A nanobody against a RelE family toxin from Mobiluncus mulieris

A tryptophan on one of the target's helices was the landmark of this site, with aliphatic side chains nearby and acidic ones around them. The target was the RelE family toxin component of a toxin-antitoxin system from Mobiluncus mulieris, and the binder was a nanobody.

The target sequence: MKKVVYSARAEQQLWELQDYIAVKSGFLDVGESFISEIVDFCDSMGELPLLGTLREDLRPGLRIVGFRRRVVIAYVARAKRIEILGVFYGGQDYESRLSTDGN

The starting nanobody: QVQLQESGGGLVQAGGSLRLSCAASGTVFSLLAMGWYRQAPGKQREWVAGINSRGIIDYADFVKGRFTISRDNAKNTVFLQMNSLKPEDTAVYYCNRGRGLGSPSKTPWGKGTQVTVSS

Every structure here, and every gain, loss or tie, was computed rather than measured. Numbering runs sequentially along each chain, without an antibody scheme.

At the outset, the nanobody's CDR1 lay against that tryptophan, W15, and the target's Y6, L14 and V39. CDR2 reached W15, Q18, D19, L28 and E32, and CDR3 met S36 and D40. Each variant was made from the best design so far, the template, and compared with it. Replacements always refer to the nanobody, and the residues they touched belong to the target.

The first variant was V28I/N52S. In CDR1, V28 rested against Y6 and V39, while in CDR2, N52 hydrogen-bonded to E32. Predicted binding was essentially unchanged, and the template stayed. The longer isoleucine added L14 to its contacts, but the shorter serine lost the hydrogen bond and only grazed L28 and E32. A gain may have offset a loss, or neither may have mattered much.

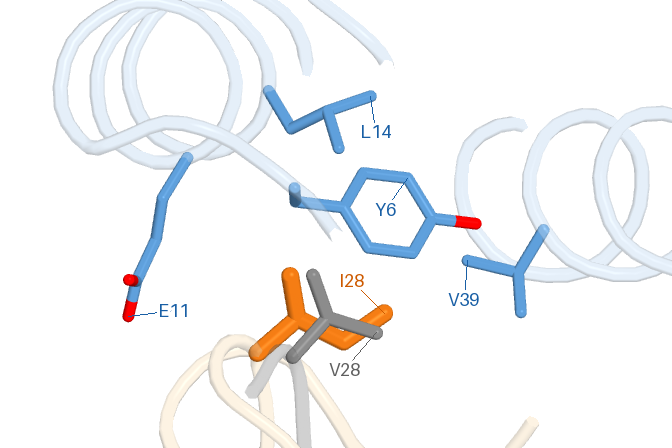
V28I near the target's Y6, E11, L14 and V39, with the old side chain gray, the new one orange and target residues blue. These views use one predicted model apiece and draw its polar contacts as dashes; some don't hold up in repeat predictions, and the text doesn't count them.

R97Y changed a CDR3 arginine that formed a salt bridge with D40 and hydrogen bonds to the side chain and backbone of S36. This variant was far inferior by the score and could not be placed reliably on the target. Tyrosine has neither the charge nor the array of hydrogen-bond donors that arginine offers, which probably explains the loss.

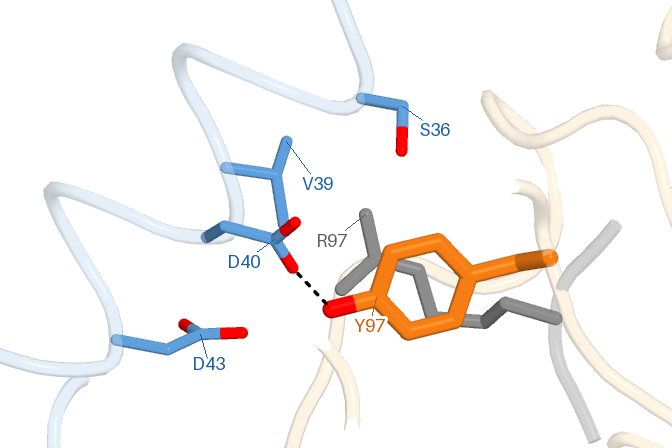
R97Y beside the target's S36, V39, D40 and D43.

L31R took up a CDR1 leucine whose side chain lay against L14 and W15 and whose backbone hydrogen-bonded to Q18. Predicted binding was weaker, and the model settled on no dependable arrangement. A long, charged side chain was plausibly a poor match for these nonpolar neighbors, however acidic the wider surface.

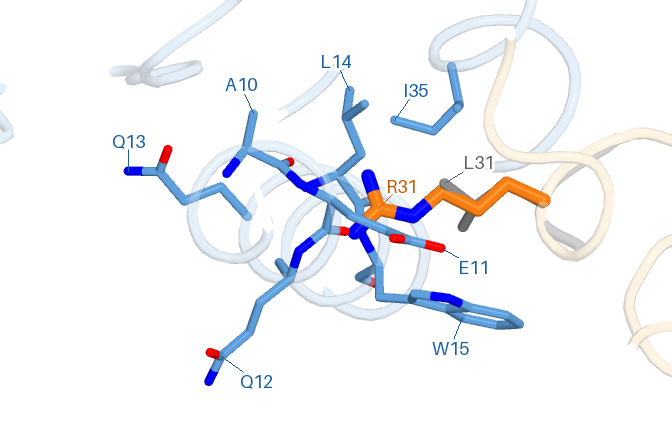
L31R, laid onto the template's pose, near the target's E11, L14, W15 and I35.

S30G/L31F put an aromatic ring in place of the same leucine and removed the side chain of S30, which only brushed W15. The pair was inferior by the score, with an uncertain binding geometry. The ring may have been too bulky, or glycine may have loosened the loop, and the two effects could not be separated.

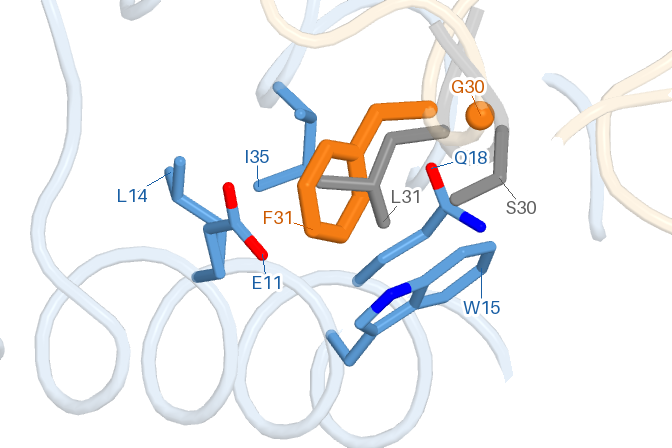
S30G/L31F with the target's E11, L14, W15, Q18 and I35.

L31Y tested a ring alone at the leucine's contact with L14 and W15. It gave weaker predicted binding and no trustworthy contacts to inspect. Since S30 was intact, an aromatic residue at 31 could evidently do harm by itself, perhaps through crowding.

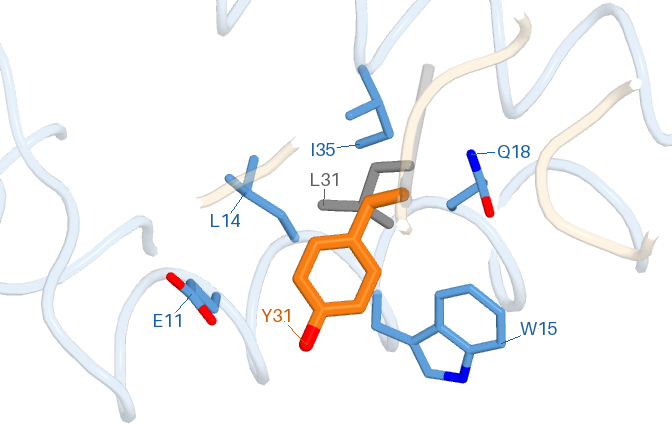
L31Y among the target's E11, L14, W15, Q18 and I35.

In S30G/L32P, the serine at the edge of W15 again became glycine, and L32, which leaned on V39, became proline. Predicted binding was much weaker, and the complex was poorly defined. Glycine frees the backbone, whereas proline restricts it and removes an amide hydrogen, so either could have disturbed CDR1.

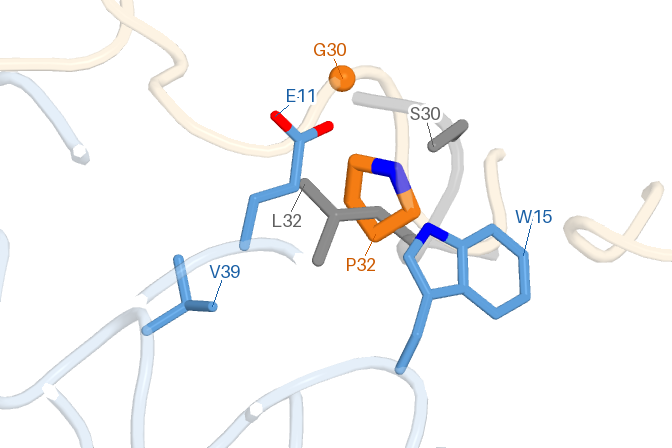
S30G/L32P, laid onto the template's pose, near the target's E11, W15 and V39.

L31W offered L14 and W15 the largest side chain in place of leucine. By the score it was inferior, again without a reliable placement. Arginine and the aromatic residues were all larger than leucine, which suggested limited room at this position. The starting design remained the template.

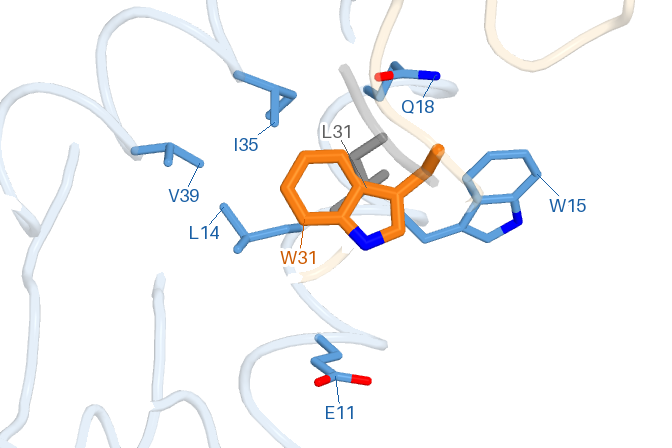
L31W with the target's L14, W15, Q18, I35 and V39.

L101K introduced a positive charge in CDR3, where the leucine made only glancing contact with D29. The variant was comparable to the template by the score and was not kept. The lysine found no lasting partner, so being near an acid was apparently not enough to create a useful salt bridge.

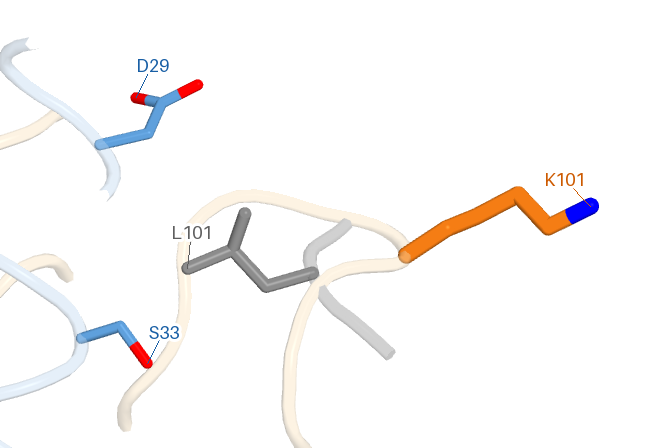
L101K near the target's D29 and S33.

S105Y enlarged another CDR3 residue, a serine that just reached D40. Predicted binding was weaker, and the binder's position became uncertain. So faint an original contact did not explain the result, although the ring might have disturbed the loop.

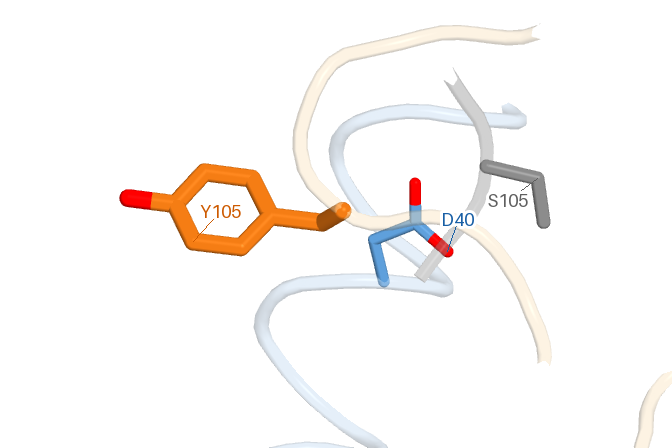
S105Y, laid onto the template's pose, beside the target's D40.

V28I/S53N lengthened the valine against Y6 and V39 and changed a CDR2 serine that touched W15 and hydrogen-bonded to Q18. This variant was superior by the score and became the template. I28 kept the valine's partners and added E11, N53 preserved the serine's interactions, and the nanobody's T27 gained a hydrogen bond to D43. CDR1 may have seated itself more snugly, but neither replacement was tested alone, so the credit belonged to the pair.

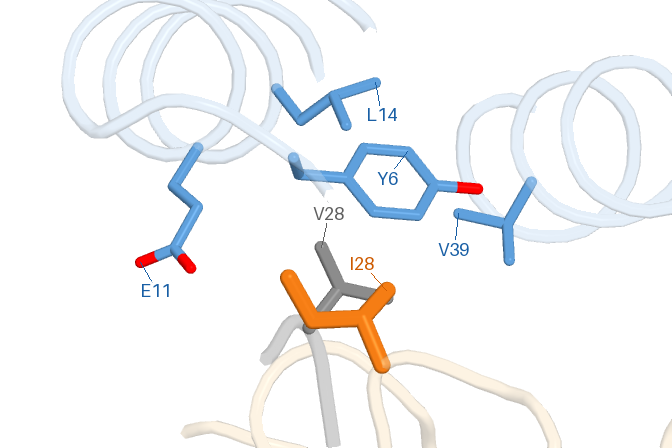
V28I with the target's Y6, E11, L14 and V39.

I56L/R99S altered a CDR2 isoleucine that skimmed L28 and a CDR3 arginine that formed salt bridges with D29 and E32. Predicted binding came out weaker. L56 held no steady contact, and S99 scarcely reached E32. The lost charge pairing was the likelier cause, though a contribution from position 56 could not be excluded.

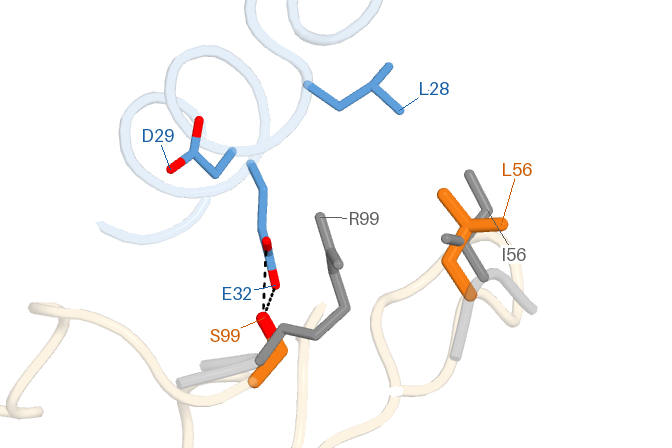
I56L/R99S near the target's L28, D29 and E32.

I28D put a carboxylate where isoleucine nestled against Y6, E11 and V39. It was far inferior by the score, and no credible complex emerged. Aspartate would give up nonpolar contact while bringing a negative charge close to E11, and both effects probably counted against it.

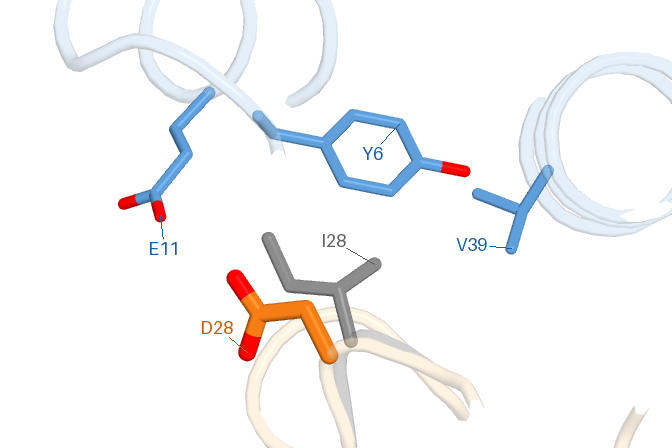
I28D, laid onto the template's pose, with the target's Y6, E11 and V39.

L31V shortened the leucine against L14 and W15 by one carbon. Predicted binding was much stronger, and this variant became the template. Valine touched the same two residues, so the list of partners did not explain the gain. Given the larger residues already tried, the simplest inference was a tight space that a compact side chain filled with less strain.

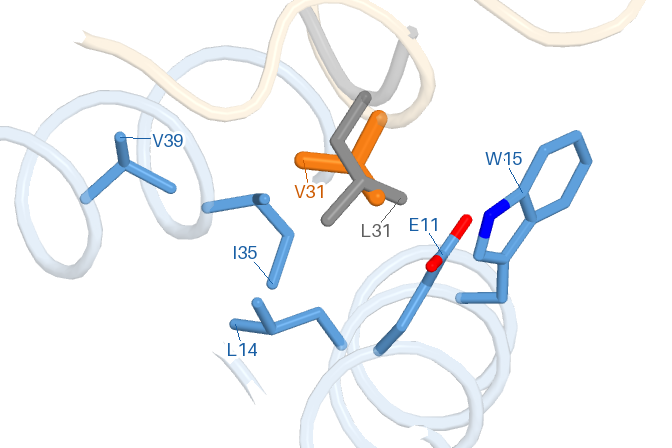
L31V among the target's E11, L14, W15, I35 and V39.

I28V/N53L restored valine at the contact with Y6, E11 and V39, and replaced the asparagine that touched W15 and hydrogen-bonded to Q18. The result was inferior by the score. V28 retained the same partners, while L53 lay against W15 and Q18 without the hydrogen bond. That pointed toward a polar residue being useful at 53, although the smaller side chain at 28 may also have cost something.

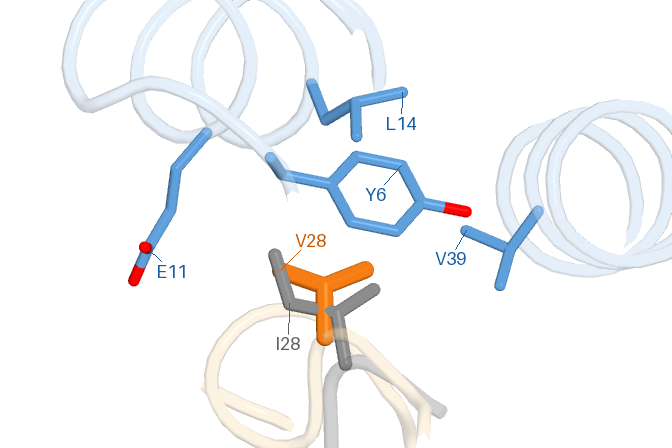
I28V near the target's Y6, E11, L14 and V39.

S30G/A33L changed two CDR1 residues. In this template, S30 hydrogen-bonded to E11, and A33 lightly touched E32. Predicted binding was far weaker. G30 lost the hydrogen bond and merely grazed E11 and W15, while L33 pressed against E32 and the nanobody's K106 gained contact with D40. The added contacts were no guarantee of improvement: losing the serine's bond, or crowding a carboxylate with leucine, may have outweighed them.

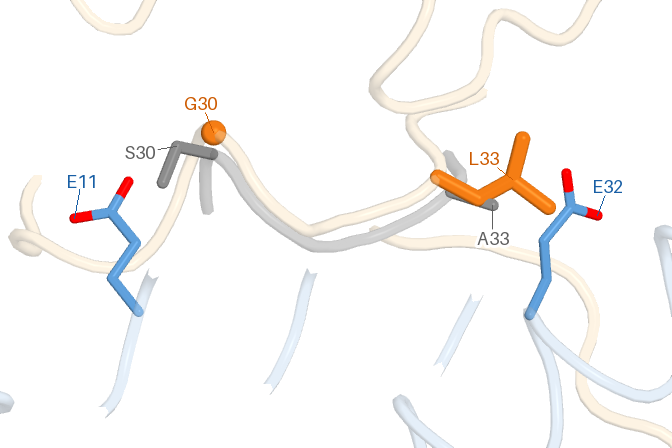
S30G/A33L beside the target's E11 and E32.

A33F/R99F placed rings at two positions facing E32, which the alanine brushed and the arginine held in a salt bridge. By the score the variant was far inferior, and its placement was unreliable. Trading a charge partner for nonpolar bulk around an acid was a plausible cause, though the replacements could not be judged individually.

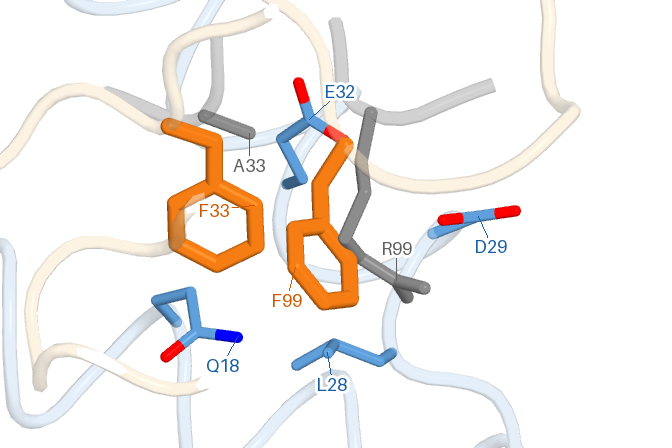
A33F/R99F with the target's Q18, L28, D29 and E32.

G26W added a large side chain in CDR1, where glycine had only a fleeting contact with D43. Predicted binding was stronger, and the replacement was kept. W26 lay against V39 and hydrogen-bonded to D43, a combination suited to an indole, with its nonpolar face and polar NH. The rest of the loop adjusted. The nanobody's T27 gave up D43 for contact with V5 and a hydrogen bond to the backbone of Y6, V31 gained a backbone hydrogen bond to Q18, and I28 and L32 left V39. The benefit probably reflected this rearrangement as well as the ring itself.

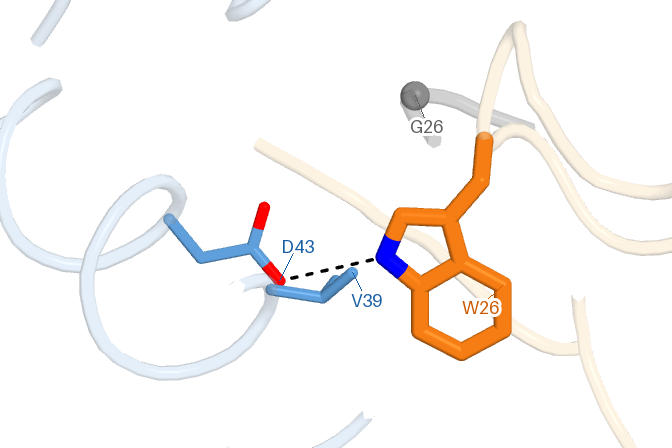
G26W near the target's V39 and D43, with the old binder laid onto the new pose.

The best design overall thus carried G26W/V28I/L31V/S53N. It was far superior to the start by the score, and its interface was modelled with confidence.

The final sequence: QVQLQESGGGLVQAGGSLRLSCAASWTIFSVLAMGWYRQAPGKQREWVAGINNRGIIDYADFVKGRFTISRDNAKNTVFLQMNSLKPEDTAVYYCNRGRGLGSPSKTPWGKGTQVTVSS

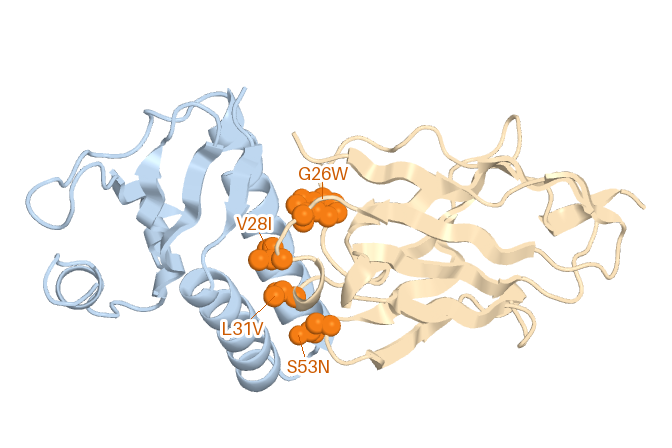
The whole final complex, with the target pale blue, the binder pale orange and side chains that differ from the start as orange spheres.

For this target, the predictions favored a closely fitted CDR1. That meant a compact valine at 31 against the target's L14 and W15, an aliphatic residue at 28 against Y6 and E11, and tryptophan at 26 spanning V39 and D43. The nanobody's T27 and S30 added hydrogen bonds to the Y6 backbone and E11.

Around this core, the predictions favored polar and positive partners for the target's acids. The nanobody's R97, facing S36 and D40, had the clearest support, while the case for R99 at E32 came from paired replacements. R54 paired with D19 but was never varied, and N52 bonded to E32. A polar residue at 53 beside W15 also seemed preferable, though its hydrogen bond to Q18 was not evident in the final model.

The predictions argued against residues larger than leucine at 31, an acid at 28, and tyrosine at 97 or 105. Less certainly, because they came only in pairs, they disfavored glycine at 30, proline at 32, nonpolar bulk at 33 and the loss of arginine at 99.